# Mutational study of a nanobody against a DUF3081 domain-containing protein

The target is a DUF3081 domain-containing protein from Alteromonadales.

Target sequence: MKNQLDVSGLLAAFNKISQYGQRTESGYKLDGIEASSDFDGYTVYLSDGVSQLTVFFHNKYQLDTPDNAASERLLNKLTYIQTHEY

Starting nanobody, numbered sequentially along the chain: QVQLVESGGGLAQAGGSLRLSCAASGRISSLKAVAWFRQPPGKEREFVAAGSVRGGDTYYADSVKGRFTISRDNAKNTVYLQMNSLKPEDTAVYYCAASHVFKGPDEELFVYWGQGTQVTVSS

Predicted structure:
């Protein structure tokens, strides 16, 4: 992965949000990031309400974002969550 | 947040059977994957079996296919490893593991671990 986070880092953030976040209708929310998944947990989603990362079962991913600044905000928050002690 | 406690290890004869149990407690409703890993004496920890909590998919290491079965009892929040046709090579400390994602057998995907239970298979 050429960005700040590789797939393993994205999944680590997902796990941390699920460990420490508050329950929502579809998943968990921690520090402004909602982590959710499909029913079986094979596809996972990370969103700040503006941008969304989708990690597919075969470890491909897709970033849906309106612009570079929005993408940087999501990735920086995910990095913060990965490194912050809760 | 999540505790995993293994039981059912012990001494077995080659060709025999054991069933390992892993009781899960705590904040377990969002777990999506369970797995068994083992560490043979003097070797690195290796994958044994994994299962999706909600889906039907399972994975097995080639060395245990057809002999070992992972299963769950959802009412008891317990994961099992049924080990049949045991071989001395199955001697190891067996660890139960769990994750909020089901992405396959990679050890790095599992964030909750038990303390392990010893399985010894004599000739």
């Amino acid at each position: 992965m050429k960005n700040q986070l590789d797939v393993s880092g994205l999944l680590a953030a997902f796990n941390k949000i699920s460990q420490y976040g508050q329950r929502t209708e579809s998943g968990y929310k921690l520090d402004g990031i909602e982590a959710s998944s499909d029913f079986d947990g094979y596809t996972v989603y990370l969103s700040d309400g503006v941008s969304q990362l989708t990690v597919f079962f075969h470890n491909k991913y897709q970033l849906d974002t309106p612009d570079n600044a929005a993408s940087e905000r999501l990735l920086n928050k995910l990095t913060y969550i990965q490194t912050h002690e809760y | 947040q999540v505790q995993l406690v293994e039981s059912g290890g012990g001494l077995a004869q080659a060709g025999g059977s054991l069933r390992l149990s892993c009781a899960a407690s705590g904040r377990i409703s969002s777990l999506k994957a369970v797995a068994w890993f083992r560490q043979p004496p003097g070797k690195e920890r290796e994958f044994v079996a994994a299962g999706s909590v909600r889906g039907g998919d399972t994975y097995y290491a080639d060395s245990v296919k057809g002999r070992f079965t992972i299963s769950r009892d959802n009412a008891k929040n317990t994961v099992y490893l049924q080990m049949n046709s045991l071989k001395p090579e199955d001697t190891a400390v067996y660890y139960c593991a769990a994750s909020h994602v089901f992405k396959g057998p990679d050890e790095e995907l599992f964030v909750y671990w038990g303390q392990g239970t010893q399985v010894t298979v004599s000739s």

All structures and outcomes described here are model predictions, and none comes from an experiment.

1. The CDR3 mutation p.Phe102Asp is predicted to weaken binding. The nanobody's Phe102 packs against target Tyr42 and forms a main-chain hydrogen bond with target Gly41, whereas the variant cannot be placed reliably. Aspartate could still make that bond, so the likelier cause is the exchange of an aromatic contact for a charge. The starting sequence remains the working design.

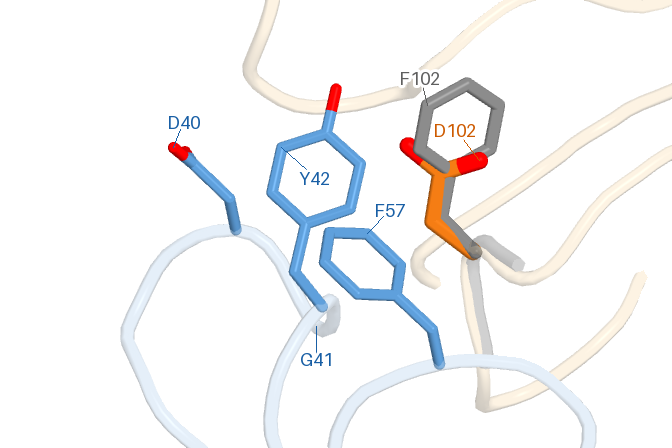
The p.Phe102Asp site near target Gly41 and Tyr42, with the old side chain in gray, the new one in orange and target residues in blue. Throughout, dashed lines are the polar contacts of just the one model drawn; the text follows the consensus of the predictions, so the two can differ.

2. With p.Ser52Ile and p.Gly55Tyr together in CDR2, predicted binding is greatly reduced. Both original residues only graze target Asp40 and Tyr42, and the variant has no dependable docked structure. Larger side chains may crowd this target loop, or the loss of glycine may strain CDR2. Neither mutation is kept.

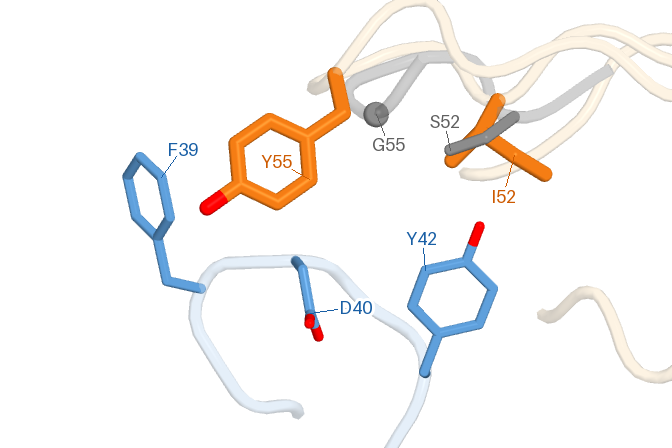
The p.Ser52Ile and p.Gly55Tyr sites beside target Phe39, Asp40 and Tyr42.

3. Combining p.Arg27Lys in CDR1 with p.Val101Ile in CDR3 is expected to reduce affinity. The nanobody's Arg27 hydrogen-bonds to the backbone of target Ser18, Gln19 and Gly21 and rests on Tyr28, while its Val101 touches target Phe14. The variant's placement is uncertain. Lysine may fail to reproduce arginine's spread of hydrogen bonds, but the two effects cannot be separated, and both mutations are dropped.

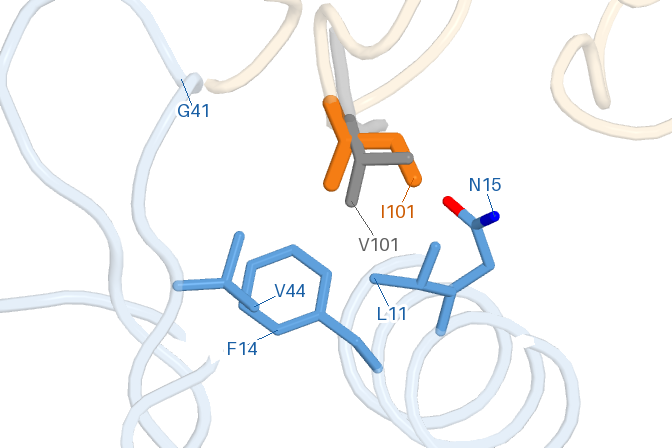
The p.Val101Ile site among target Leu11, Phe14, Asn15 and Val44.

4. A nanobody carrying p.Tyr112Gln, at the end of CDR3, is predicted to bind more tightly. Tyrosine packs on target Gln19, which glutamine hardly reaches, so the local contact does not explain the gain. Elsewhere, nanobody Ser29 acquires a hydrogen bond to target Tyr28, and CDR3 residues His100 and Lys103 gain packing on target Gln19 and Tyr42, respectively, suggesting that the loops resettle. This becomes the working design.

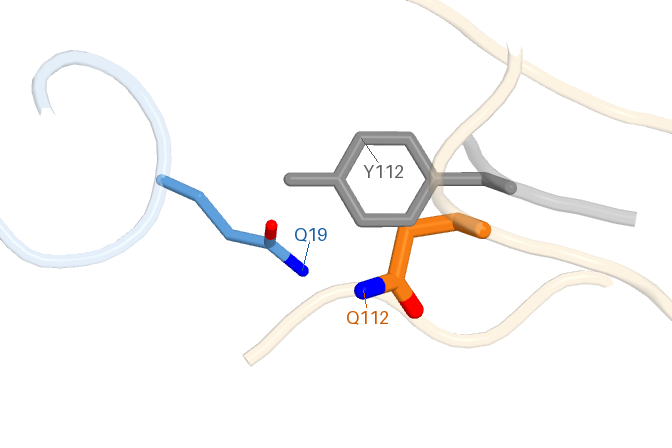
The p.Tyr112Gln site beside target Gln19.

5. The CDR3 pair p.Val101Phe and p.Lys103Phe is predicted to strengthen binding. Where valine packs only on target Phe14, phenylalanine also reaches Leu11, Asn15 and Val44. At nanobody position 103, lysine's hydrogen bonds to target Asn59 and the backbone of Tyr42 and Phe56 give way to a ring that packs on Leu11, Tyr42, Thr43, Val44, Val55, Phe56 and Phe57. This largely nonpolar surface seems to suit aromatic rings, though the round cannot divide the credit. In CDR1, Lys32 gains hydrogen bonds to target Ser37 and Asp38, while Arg27 loses several contacts. Both mutations are carried forward.

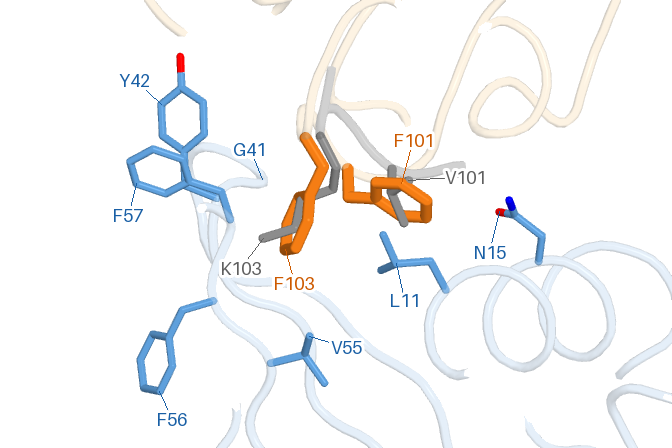
The p.Val101Phe and p.Lys103Phe sites among target Leu11, Asn15, Tyr42, Val55, Phe56 and Phe57.

6. After p.Arg54Lys in CDR2, predicted binding is essentially unchanged. Either long, positive side chain lies against target Phe39, so arginine's guanidinium group appears dispensable. Nanobody Ser30 loses a hydrogen bond to target Tyr28 without evident cost. The working design retains arginine.

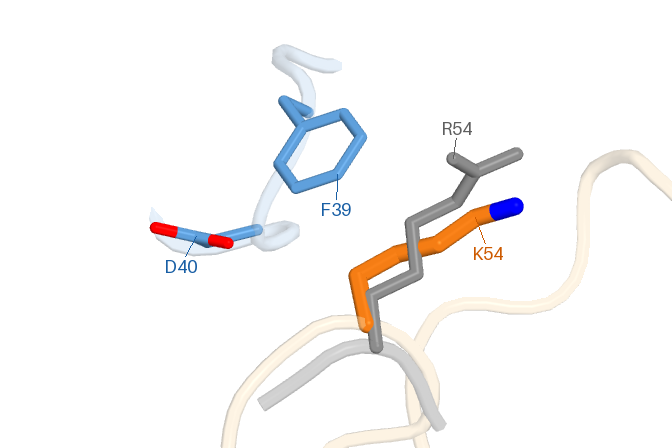
The p.Arg54Lys site beside target Phe39 and Asp40.

7. In CDR1, p.Ser30Leu is expected to enhance affinity. Serine offers a hydrogen bond to target Tyr28, whereas leucine packs on that ring and on the neighbouring loop residues Arg23, Ser26 and Gly27. Nanobody His100 also gains a hydrogen bond to target Tyr28. Covering this patch with a nonpolar side chain appears to be worth more than serine's bond, and leucine is adopted.

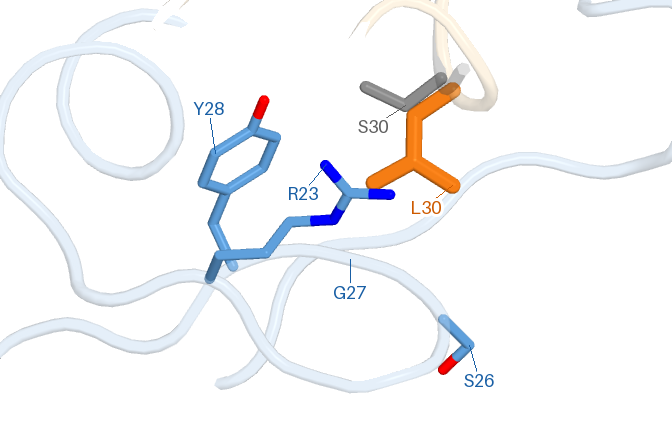
The p.Ser30Leu site against target Arg23, Ser26, Gly27 and Tyr28.

8. With p.Ser52Tyr in CDR2 and p.Leu109Ser in CDR3, the nanobody is predicted to bind much more weakly. Its Ser52 has no persistent target contact, but its Leu109 packs on target Leu11 and hydrogen-bonds through the backbone to Asn15. No convincing complex emerges for the variant. Lost nonpolar packing, added bulk in CDR2 or both could be responsible, and the pair is discarded.

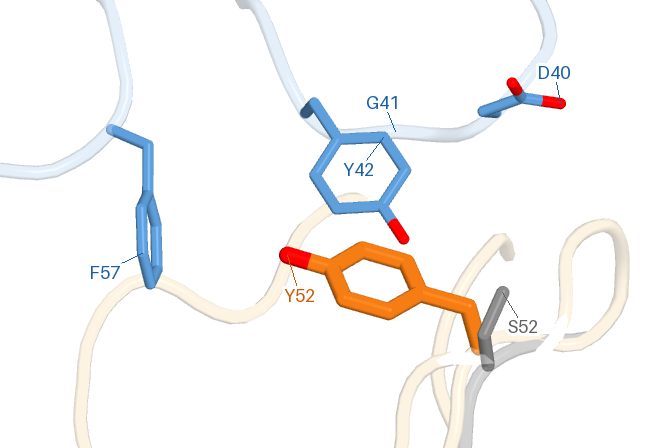
The p.Ser52Tyr site near target Asp40, Gly41, Tyr42 and Phe57.

9. The mutation p.Arg54Lys recurs, now alongside nanobody Leu30, and predicted binding again stays about level. Lysine takes over arginine's packing on target Phe39, consistent with a contact that depends on the hydrocarbon stretch they share. The working design stays as it is.

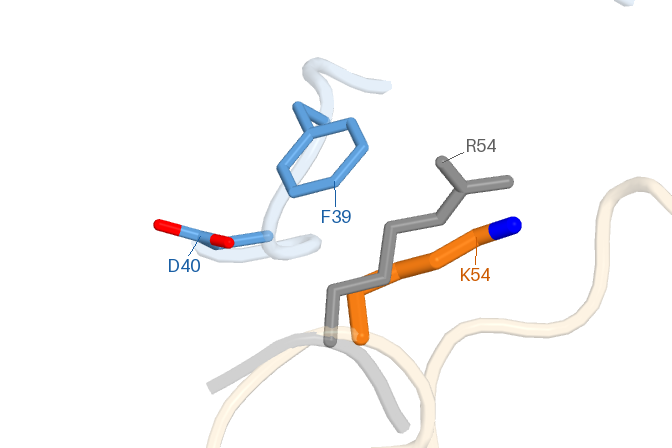
The p.Arg54Lys site with target Phe39 and Asp40.

10. When p.Arg27Asp in CDR1 accompanies p.His100Tyr in CDR3, predicted binding is improved. In the working design, nanobody Arg27 lies close to target Arg23, pairing like charges, and aspartate replaces this arrangement with a salt bridge. Tyrosine preserves histidine's packing on target Phe14, Ser18 and Tyr28, its hydrogen bond to Tyr28 and its backbone bond to Ser37. The charge reversal is the more visible explanation, but neither mutation is tested alone. Both enter the working design.

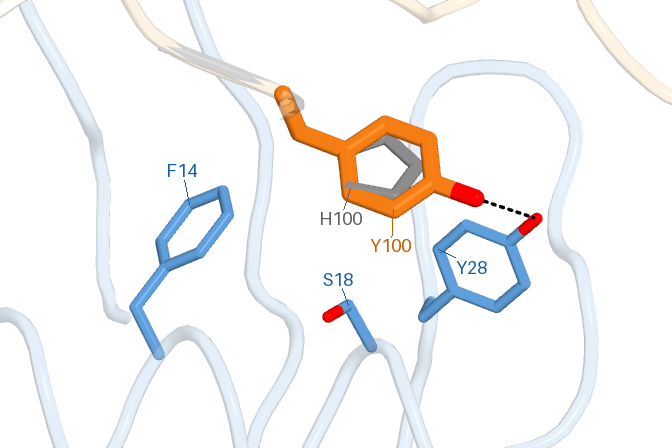
The p.His100Tyr site among target Phe14, Ser18 and Tyr28.

11. Introducing p.Val111Asp into CDR3 is expected to reduce affinity sharply. Valine packs against the helical target residues Asn15 and Gln19, and the aspartate variant finds no well-defined binding position. Although these neighbours are polar, neither offers a positive charge, so shielding a carboxylate from water here is probably costly. Valine stays.

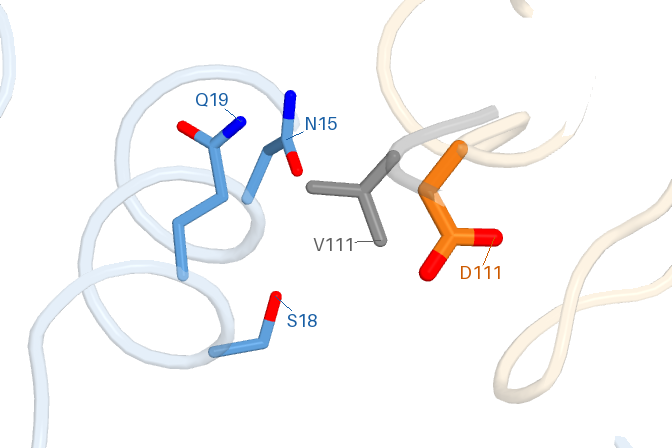
The p.Val111Asp site beside target Asn15, Ser18 and Gln19.

12. The CDR3 variant p.Phe101Ala is predicted to bind more weakly. Alanine keeps the contact with target Phe14 but gives up Leu11, Asn15 and Val44. Nanobody Lys32, Leu109 and Val111 each lose a contact too. This single mutation suggests that the ring introduced in round 5 contributes in its own right, and phenylalanine is retained.

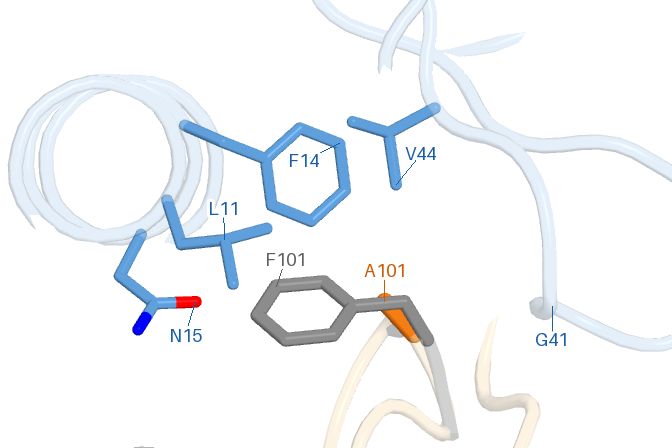
The p.Phe101Ala site among target Leu11, Phe14, Asn15 and Val44.

13. Together, p.Phe103Asp and p.Val111Ala in CDR3 are predicted to weaken binding greatly. Of phenylalanine's broad footprint, aspartate keeps only target Leu11. Alanine merely brushes target Asn15 and Ser18, where valine packs on Asn15 and Gln19. A new backbone hydrogen bond from nanobody Glu108 to target Asn15 apparently cannot offset the loss of packing at both sites, and the pair is set aside.

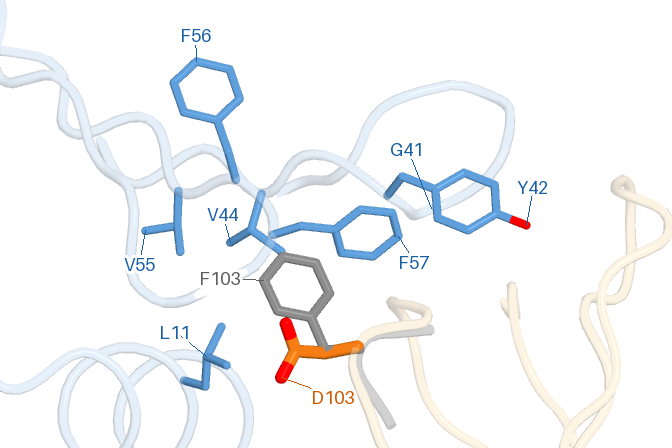
The p.Phe103Asp site near target Leu11, Tyr42, Val44, Val55, Phe56 and Phe57.

14. For p.Leu30Val in CDR1 with p.Phe103Leu in CDR3, predicted binding is much reduced. Valine still touches target Arg23 and Tyr28 but misses Ser26 and Gly27. The new leucine holds target Leu11, Tyr42 and Phe57 but loses Thr43, Val44, Val55 and Phe56, and several contacts shift elsewhere. Both replacements are nonpolar, which suggests that size and shape matter as well as hydrophobicity. Neither is carried forward.

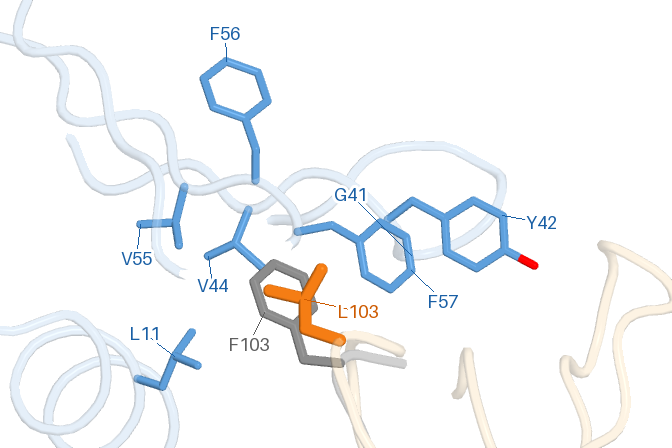
The p.Phe103Leu site near target Leu11, Tyr42, Val44, Val55, Phe56 and Phe57.

15. Pairing p.Lys32Trp in CDR1 with p.Phe102Thr in CDR3 is expected to reduce affinity severely. The nanobody's Lys32 hydrogen-bonds to target Ser37 and the backbone of Asp38, and lies along Phe39, Asp40 and Gly41. The model cannot settle on a position for the variant. Tryptophan probably fits this acidic loop poorly, and threonine, like aspartate in round 1, removes the ring that meets target Tyr42. The working design keeps both original residues.

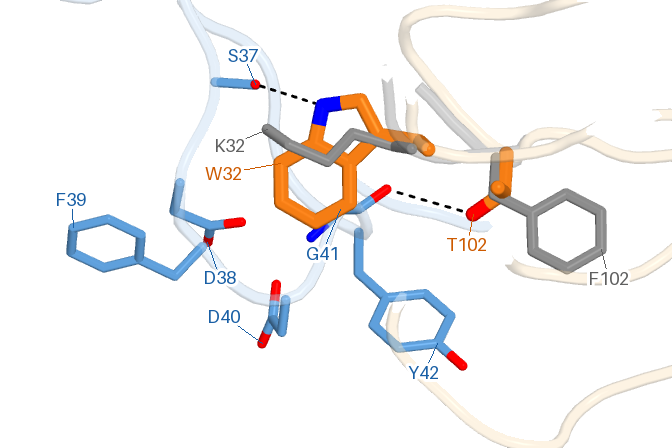
The p.Lys32Trp and p.Phe102Thr sites along target residues Ser37 to Tyr42.

16. The CDR1 reversion p.Leu30Ser is predicted to weaken binding. Serine hydrogen-bonds to target Arg23 and touches Tyr28, but no longer covers Ser26 and Gly27. Hydrogen bonds rearrange elsewhere, and nanobody Tyr100 loses its packing on target Phe14 and its bond to Tyr28. As in round 7, leucine's broader packing appears preferable, and it stays.

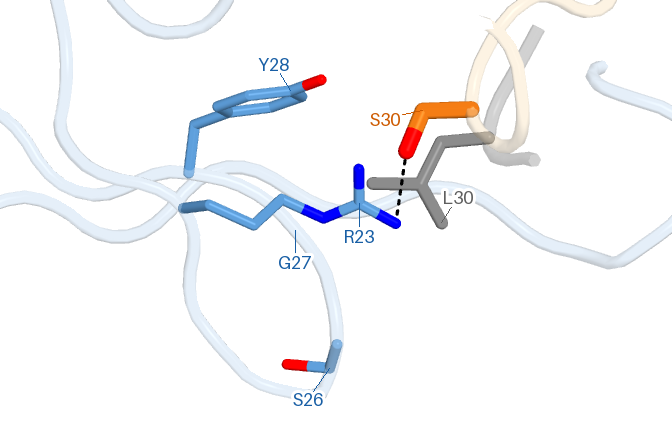
The p.Leu30Ser site against target Arg23, Ser26, Gly27 and Tyr28.

17. A nanobody with p.Phe101Trp and p.Phe103Val in CDR3 is predicted to bind far more weakly. The two phenylalanines share target Leu11 and Val44, and without them no trustworthy complex is obtained. Tryptophan may be too large for one site and valine too small for the other, though either alone might account for the result. Neither is kept.

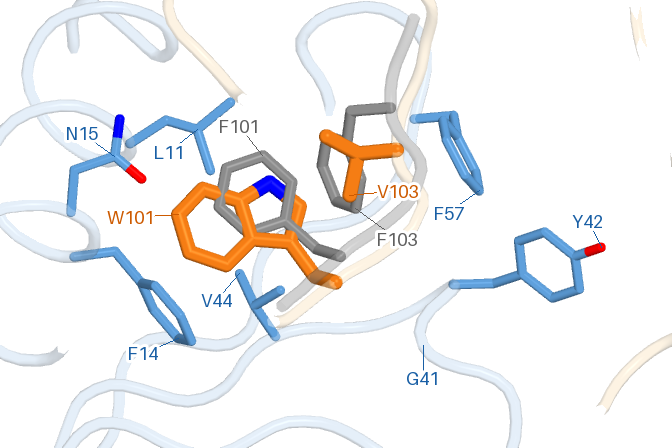
The p.Phe101Trp and p.Phe103Val sites among target Leu11, Phe14, Tyr42, Val44 and Phe57.

The best design overall is the one reached in round 10, which carries p.Arg27Asp, p.Ser30Leu, p.His100Tyr, p.Val101Phe, p.Lys103Phe and p.Tyr112Gln. Its interface is modelled with confidence, and it is predicted to bind far more tightly than the starting nanobody.

Final sequence: QVQLVESGGGLAQAGGSLRLSCAASGDISLLKAVAWFRQPPGKEREFVAAGSVRGGDTYYADSVKGRFTISRDNAKNTVYLQMNSLKPEDTAVYYCAASYFFFGPDEELFVQWGQGTQVTVSS

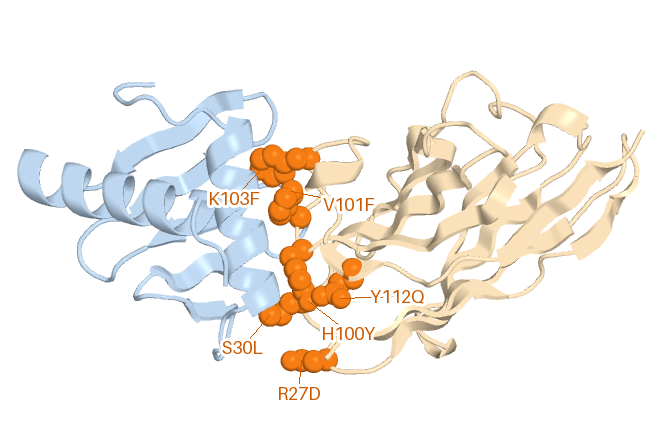
The whole final complex, with the target in pale blue, the nanobody in pale orange and side chains that differ from the start as orange spheres.

Against this target, the predictions favor an aromatic core in CDR3. Phenylalanines at nanobody positions 101 and 103 cover the nonpolar surface formed by target Leu11, Phe14, Val44, Val55, Phe56 and Phe57, while rings at 100 and 102 meet target Tyr28 and Tyr42. Nanobody Leu109 and Val111 add nonpolar packing on the target's helical residues. In CDR1, the favored design has an acid at 27 facing target Arg23, leucine at 30 on target Tyr28 and its adjoining loop, and lysine at 32 along target Ser37 to Gly41. Nanobody position 54 accepts arginine or lysine, and glutamine is preferred to tyrosine at 112.

The predictions argue against aspartate at nanobody positions 102 and 111, and against shrinking 101 to alanine or 30 to serine. They also disfavor smaller residues at 103 and 109, bulk at 52 and 55, and tryptophan at 32 or 101, although these warnings rest only on paired mutations.